Scientist: The target is a bacterial fluoroacetyl-CoA thioesterase: MVDFARYIPPDASAETQRRVSKAMSVNPPRRPGGEVLSTPALVLVMERTCVRACQRYLPPGFTTVGYHLDVRHLAPLRMGEVVRVRARLEALEGNKLTFQVEAFGPNGQKIGEGIHRRAIIPIKG

The starting design is a nanobody: QVQLVESGGGLVQAGGSLRLSCAASGRTDSILGMGWFRQAQGKEREFVATIRWVLGKTYYTNSVKGRFTISRDDATNTVYLQMNSLKPEDTAIYYCAARVRYSERPFKSPDFYDYWGQGTQVTVSS

Predicted starting complex, target first:
């Protein structure tokens, strides 16, 4: 097995910002102007941020796949507001990566947080 | 570049309580976890408690389970150690520690942590 610790720095991290679009939103009460960031969309931004934190370090011929999410969606964020997400490597065990991930809205309010795990796998050549 | 400042130590009677605080400053956005160690005179620094920054999972050494509680405040980047039912054996310098990167070391080992405070004295009289 490749020793991935030689490639991935122990402080691997990334941040992303996304303006909440209509496609990222839900409005269950169907109120005018009631669109808010959906939990699935928040989780997708979190996952993509974890990919960004590690992808550029992988040796040629490798990628990652996600296999675990433990996420709390702590506060709403309206359509048109910006979500900021940061991911930080917590552990690397064999081919398994664990990330701490956090999401923030305006003024630093925590929107969500969680743990995401990814497996490093070969790309079929 | 994380700085840690402990406070809340002092002299207390056996059976009493103290609440220690540890305020983090600097690159606090890198913190993955924080914990407490203690060192009694003539002994090695020992693990007391730790908390994972996100989701807040906690771990304790056996001798403090049920008496000590570690908690965090995200807004102020502060960790607390609520110490109840104190015993003379709890007398020590208590050190705050922070982890900012992954490590293969055990989380109960001091080598797991990257930054340390200067310590605060807790003295429990009989």
């Amino acid at each position: 097995m490749v020793d991935f610790a030689r490639y991935i720095p122990p402080d691997a991290s990334a941040e992303t910002q996304r303006r909440v679009s209509k496609a990222m939103s839900v409005n269950p009460p169907r109120r005018p102007g009631g669109e808010v960031l959906s939990t699935p969309a928040l989780v997708l931004v979190m996952e993509r941020t974890c990919v960004r934190a590690c992808q550029r370090y992988l040796p040629p011929g490798f990628t990652t796949v996600g296999y675990h999410l433990d996420v709390r969606h702590l506060a709403p964020l309206r359509m048109g507001e910006v979500v900021r997400v940061r991911a930080r490597l917590e552990a690397l065990e064999g081919n398994k990566l664990t990330f701490q991930v956090e999401a923030f809205g305006p003024n630093g309010q925590k929107i969500g947080e969680g743990i995401h795990r990814r497996a490093i796998i070969p790309i079929k050549g | 570049q994380v700085q840690l400042v402990e406070s809340g130590g002092g002299l207390v009677q056996a059976g009493g309580s103290l609440r220690l605080s540890c305020a983090a400053s600097g690159r606090t956005d890198s913190i993955l976890g924080m914990g407490w160690f203690r060192q009694a005179q003539g002994k090695e620094r020992e693990f007391v408690a730790t908390i994972r920054w996100v989701l807040g999972k906690t771990y304790y050494t056996n001798s403090v389970k049920g008496r000590f509680t570690i908690s965090r405040d995200d807004a102020t980047n502060t960790v607390y150690l609520q110490m109840n039912s104190l015993k003379p054996e709890d007398t020590a310098i208590y050190y705050c520690a922070a982890r900012v990167r992954y490590s293969e070391r055990p989380f109960k080992s001091p080598d797991f942590y990257d930054y340390w405070g200067q310590g605060t004295q807790v003295t429990v009289s009989s």

How does it sit on the target?

Colleague: All structures and binding effects here are computed rather than measured. Numbering runs sequentially along each chain, with no antibody scheme. CDR1 lies against target Arg88 and Gln100. CDR2 covers strands bearing target Glu90, Glu102, Glu113 and Ile115, while CDR3 reaches target Pro10 and Leu89 through Leu92. Each variant is compared with the parent sequence, the best design so far.

Scientist: What does Ile31→Leu do in CDR1?

Colleague: It is predicted to weaken binding greatly. Ile31 hydrogen-bonds through its backbone to target Arg88, and with leucine no reliable pose emerges. That contact doesn't explain the loss, though side-chain branching may shape the loop.

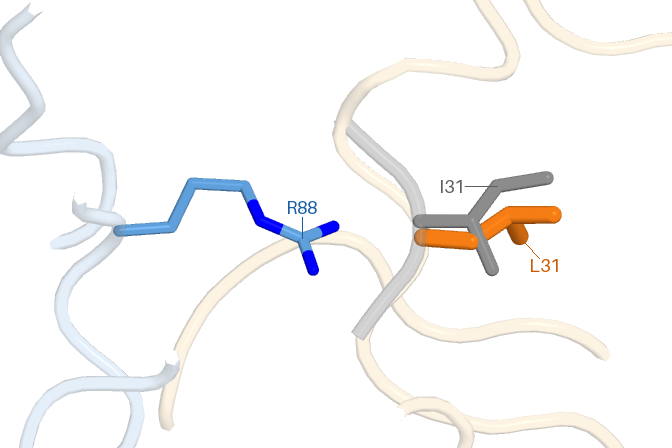
Ile31→Leu beside target Arg88, with the old side chain gray, the new one orange and target residues blue. These views use one predicted model apiece and draw its polar contacts as dashes; the text goes by what most predictions agree on, which may be fewer bonds.

Scientist: And Leu55→Asp + Tyr102→Asp?

Colleague: Computed binding goes down sharply. Leu55 in CDR2 rests against target residues including Gly114 and Ile115, and Tyr102 in CDR3 against target Pro10 and Leu92. The variant has no dependable placement. Burying carboxylates there is probably costly, but neither substitution can be blamed individually.

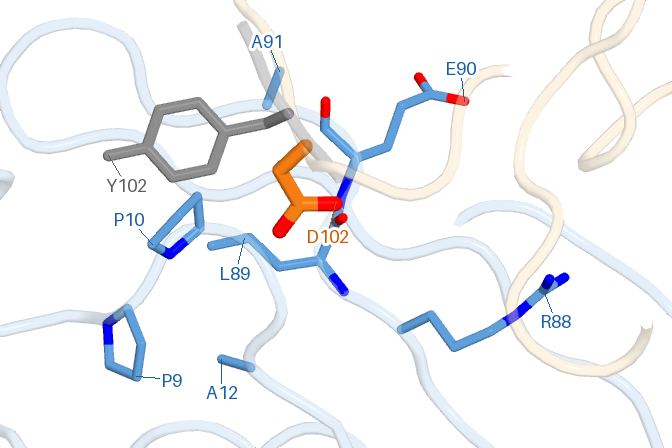
Tyr102→Asp, overlaid on the earlier pose, near target Pro10, Leu89 and Glu90.

Scientist: What about Trp53→Lys in CDR2?

Colleague: It is predicted to strengthen binding. Tryptophan only grazes target Gln100, Glu102 and Glu113, whereas lysine forms a salt bridge with Glu102. That plausibly outweighs its proximity to target Arg88 and a lost bridge between binder Arg72 and target Glu113. Lys53 joins the parent sequence.

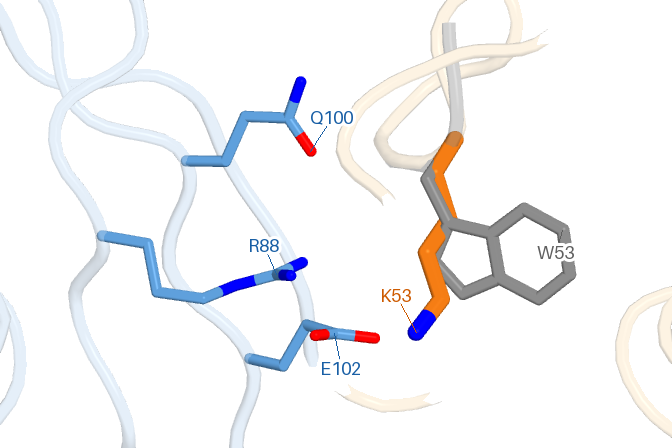
Trp53→Lys with target Arg88, Gln100 and Glu102.

Scientist: How does Arg101→Leu fare in CDR3?

Colleague: The calculation strongly disfavors it. Arginine lies against target Pro10 and Asp11, while leucine leaves the pose uncertain. A short, wholly nonpolar side chain may suit this partly polar loop poorly.

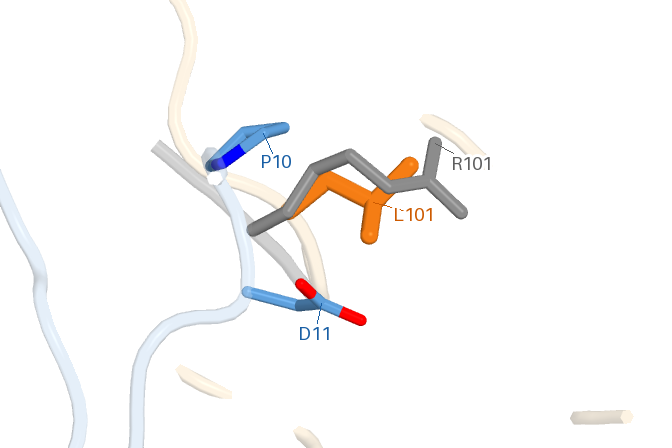
Arg101→Leu, overlaid on the earlier pose, beside target Pro10 and Asp11.

Scientist: And Arg99→Trp, in the same loop?

Colleague: It is predicted to destabilize the complex greatly. Arginine makes a salt bridge with target Glu90 in the parent sequence, and tryptophan finds no lasting contact. Losing that polar link is the likely cost.

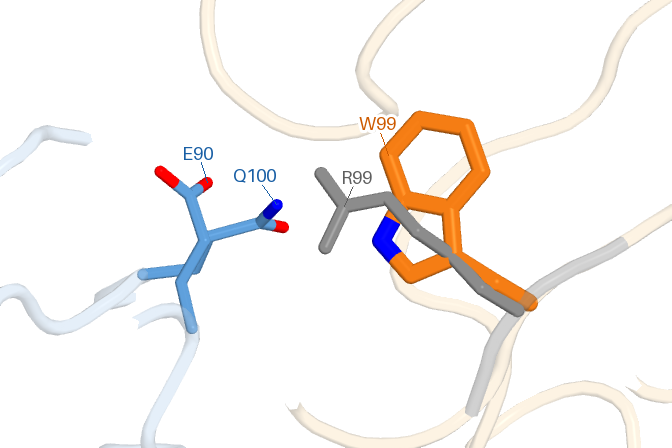
Arg99→Trp with target Glu90 and Gln100.

Scientist: What happens with Glu104→Thr in CDR3?

Colleague: Computed binding goes up. Glutamate sits near target Asp3, whereas neutral threonine brushes target Ala5, Leu92 and Glu93, so relief of repulsion may explain the gain. Binder Tyr102 also gains a hydrogen bond to the backbone of target Ile8, though some packing elsewhere is lost. Thr104 is carried forward.

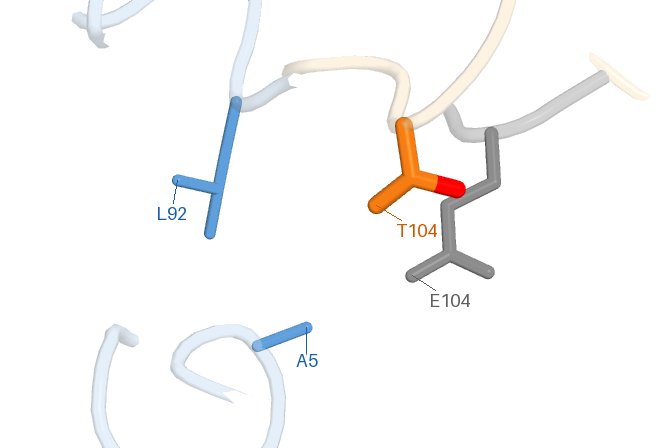
Glu104→Thr with target Ala5 and Leu92.

Scientist: And next door, Arg105→Tyr?

Colleague: It is predicted to diminish binding. Arginine only skims target Glu93, and tyrosine keeps no consistent contact. The positive charge may offer a loose attraction to that acidic residue.

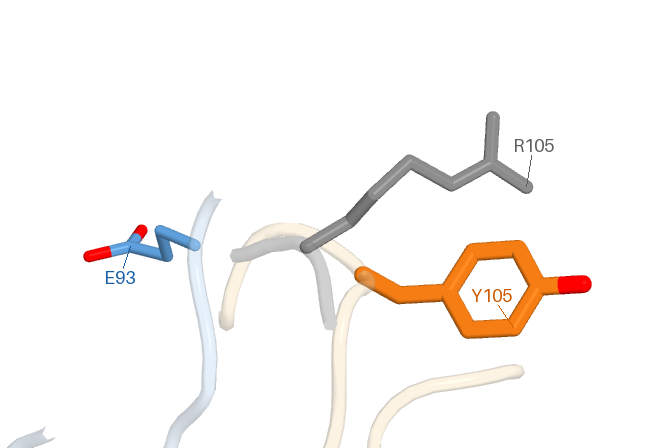
Arg105→Tyr near target Glu93.

Scientist: What about Arg52→Ile + Val54→His in CDR2?

Colleague: The pair is heavily disfavored by the calculation. Arg52 forms a salt bridge with target Glu90, and Val54 nestles among target Gln100, Glu102, Glu113 and Gly114. The variant has no convincing pose. Lost charge pairing or crowding by histidine could each contribute.

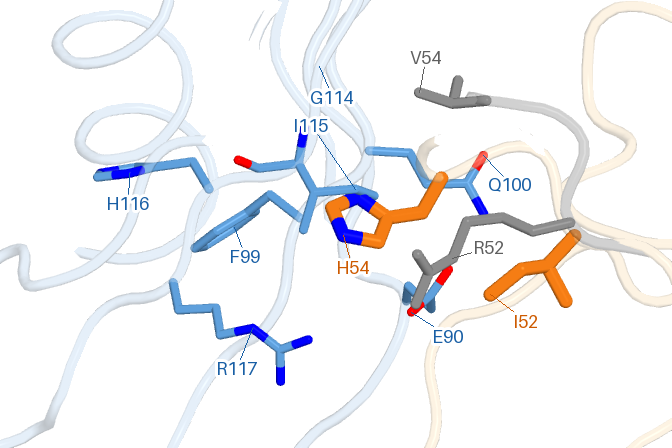
Arg52→Ile + Val54→His, overlaid on the earlier pose, near target Glu90, Gln100, Gly114 and Ile115.

Scientist: And Arg52→Ile alone?

Colleague: Computed binding again drops steeply. Isoleucine cannot replace the bridge to target Glu90, and the pose is unresolved. This substitution suffices for a large loss, leaving the effect of His54 unknown.

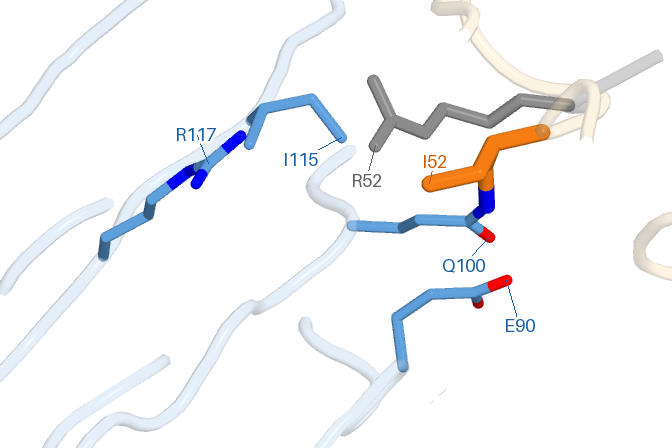
Arg52→Ile with target Glu90, Gln100, Ile115 and Arg117.

Scientist: How about Arg52→Tyr + Thr104→Trp?

Colleague: Together they are predicted to weaken binding severely. Tyrosine removes the charge facing target Glu90, and tryptophan adds bulk where threonine lightly meets target Leu92. No trustworthy pose results. Losing arginine may be enough, so tryptophan cannot be judged separately.

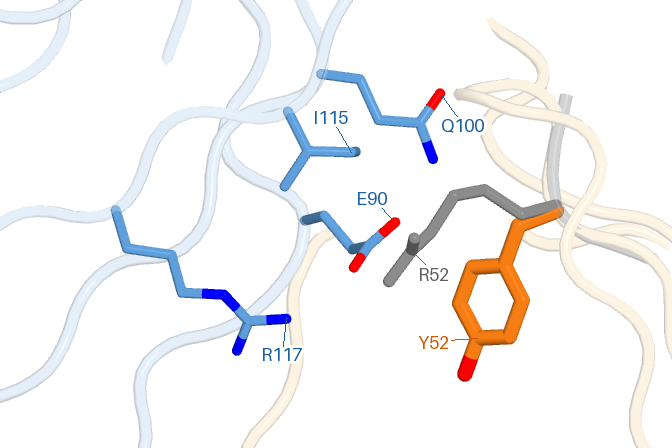
Arg52→Tyr, overlaid on the earlier pose, near target Glu90, Gln100 and Ile115.

Scientist: What does Arg52→His do?

Colleague: It is predicted to destabilize the complex substantially. Histidine still touches target Glu90 and Gln100, but a hydrogen bond replaces the salt bridge and contact with target Ile115 disappears. Binder Leu55 also loses contacts. The position seems to need arginine's charge and reach.

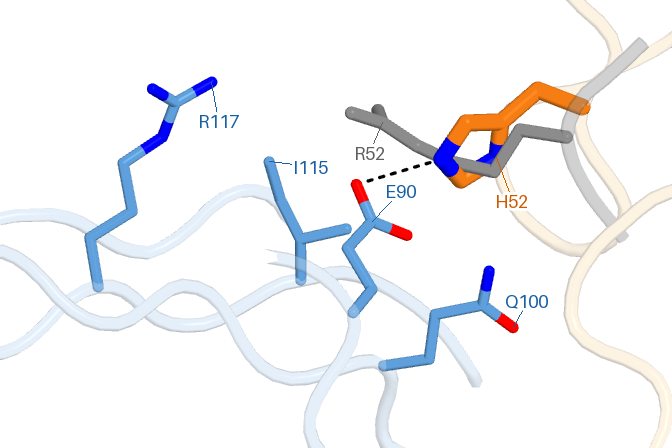
Arg52→His with target Glu90, Gln100 and Ile115.

Scientist: And Lys53→Asp?

Colleague: Computed binding falls a long way. In the current parent sequence, lysine lies near target Arg86 and Arg88, so an acid might seem suitable, yet aspartate yields no reliable pose. Those neighbors don't explain it. Repulsion from target Glu102, lysine's partner earlier, might.

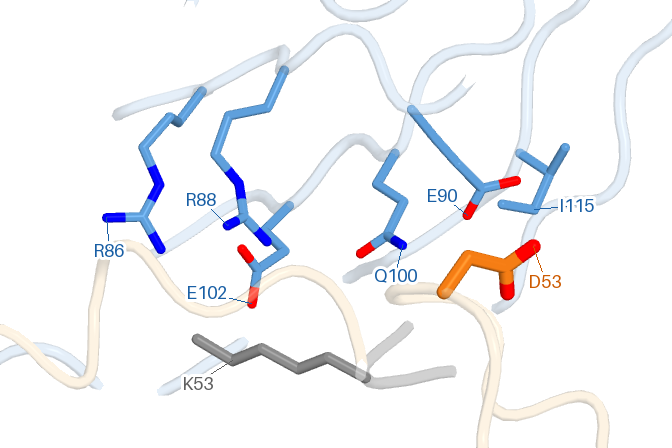
Lys53→Asp, overlaid on the earlier pose, near target Arg86, Arg88 and Glu102.

Scientist: What about Leu55→Val?

Colleague: It is predicted to diminish binding greatly. Valine still meets target Gly114 and Ile115, but loses leucine's packing against target Asp70, Arg72 and Glu113, along with its backbone hydrogen bond to Glu113. Though hydrophobic, it is apparently too short to span the patch.

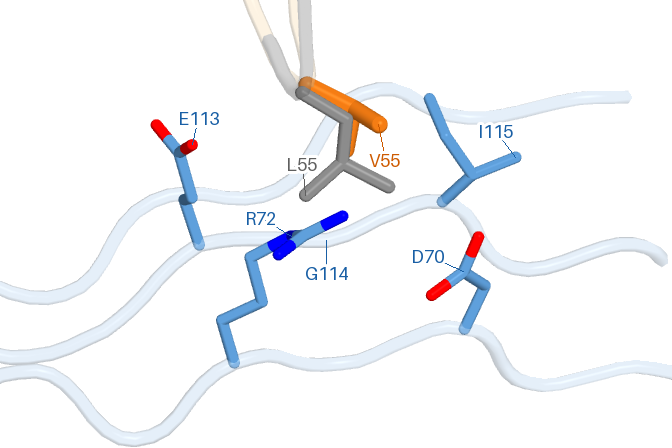
Leu55→Val with target Asp70, Arg72, Glu113, Gly114 and Ile115.

Scientist: How does Arg99→Lys + Arg101→Tyr fare?

Colleague: The pair is predicted to boost binding. Lys99 trades the salt bridge with target Glu90 for packing and a hydrogen bond to its backbone. Tyr101 covers target Pro10 and Asp11, where arginine by now reaches only Pro10. A ring with a polar tip may suit that loop, but neither substitution can be credited alone. Elsewhere, binder Lys57 gains a salt bridge with target Asp70, while binder Ile31 loses its bond to target Arg88. Both substitutions enter the parent sequence.

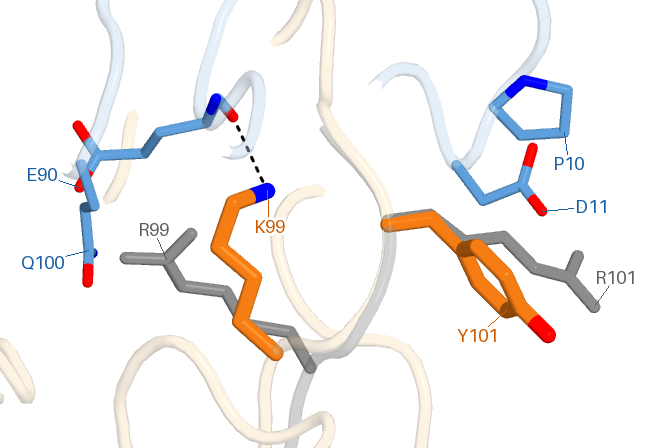
Arg99→Lys + Arg101→Tyr with target Pro10, Asp11 and Glu90.

Scientist: And Asp29→Glu in CDR1?

Colleague: Computed binding is essentially unchanged. Either residue hydrogen-bonds to target Arg88 through its backbone, so the extra side-chain length probably matters little. Asp29 stays.

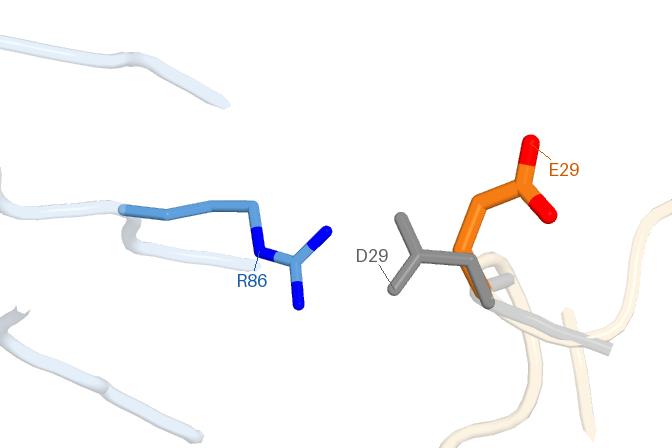
Asp29→Glu near target Arg86.

Scientist: What about Leu32→Gln + Lys99→Tyr?

Colleague: The calculation disfavors it by a wide margin. Leu32 in CDR1 leans on target Arg88 and Gln100, and Lys99 holds target Glu90, but the variant settles into no clear pose. Lost nonpolar packing, a bulky ring at position 99, or both could be responsible.

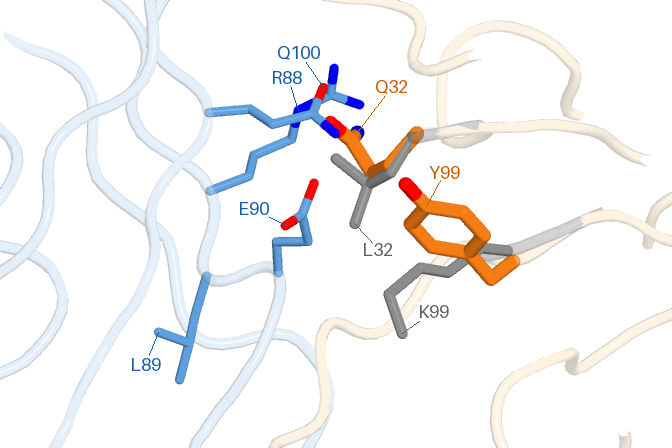
Leu32→Gln + Lys99→Tyr, overlaid on the earlier pose, near target Arg88, Glu90 and Gln100.

Scientist: Which design comes out best overall?

Colleague: The one carrying Trp53→Lys + Arg99→Lys + Arg101→Tyr + Glu104→Thr. It is predicted to bind far more strongly than the starting design, with a confidently modelled interface: QVQLVESGGGLVQAGGSLRLSCAASGRTDSILGMGWFRQAQGKEREFVATIRKVLGKTYYTNSVKGRFTISRDDATNTVYLQMNSLKPEDTAIYYCAAKVYYSTRPFKSPDFYDYWGQGTQVTVSS

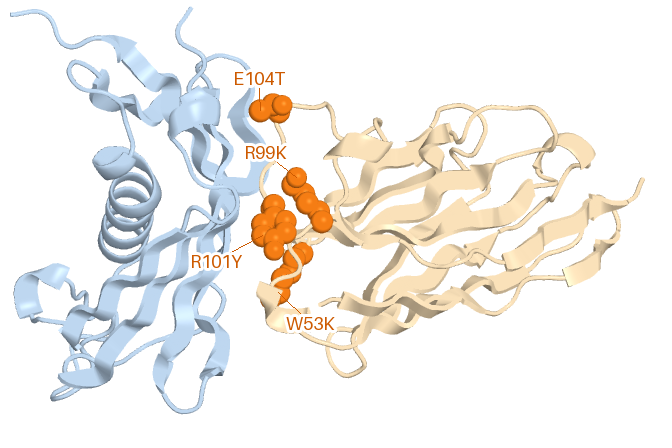
The whole final complex, with the target pale blue, the binder pale orange and side chains that differ from the start as orange spheres.

Scientist: So what does this target want from a binder?

Colleague: The predictions favor positive side chains facing its acidic strands: binder Arg52 and Lys99 at target Glu90, binder Lys53 at target Glu102, and binder Lys57 at target Asp70. They also favor leucine's reach at position 55, beside target Ile115, and a small neutral residue at 104. Binder Tyr101 and Tyr102 cover the target's Pro10 loop, and binder Leu32 and Val54 pack around target Gln100, although their individual contributions are not isolated.

The calculations argue against replacing binder Arg52, shortening Leu55, or placing acids at 53 or 104, tryptophan at 99, leucine at 101 or tyrosine at 105. Even a conservative change deserves caution, since leucine in place of binder Ile31 is strongly disfavored.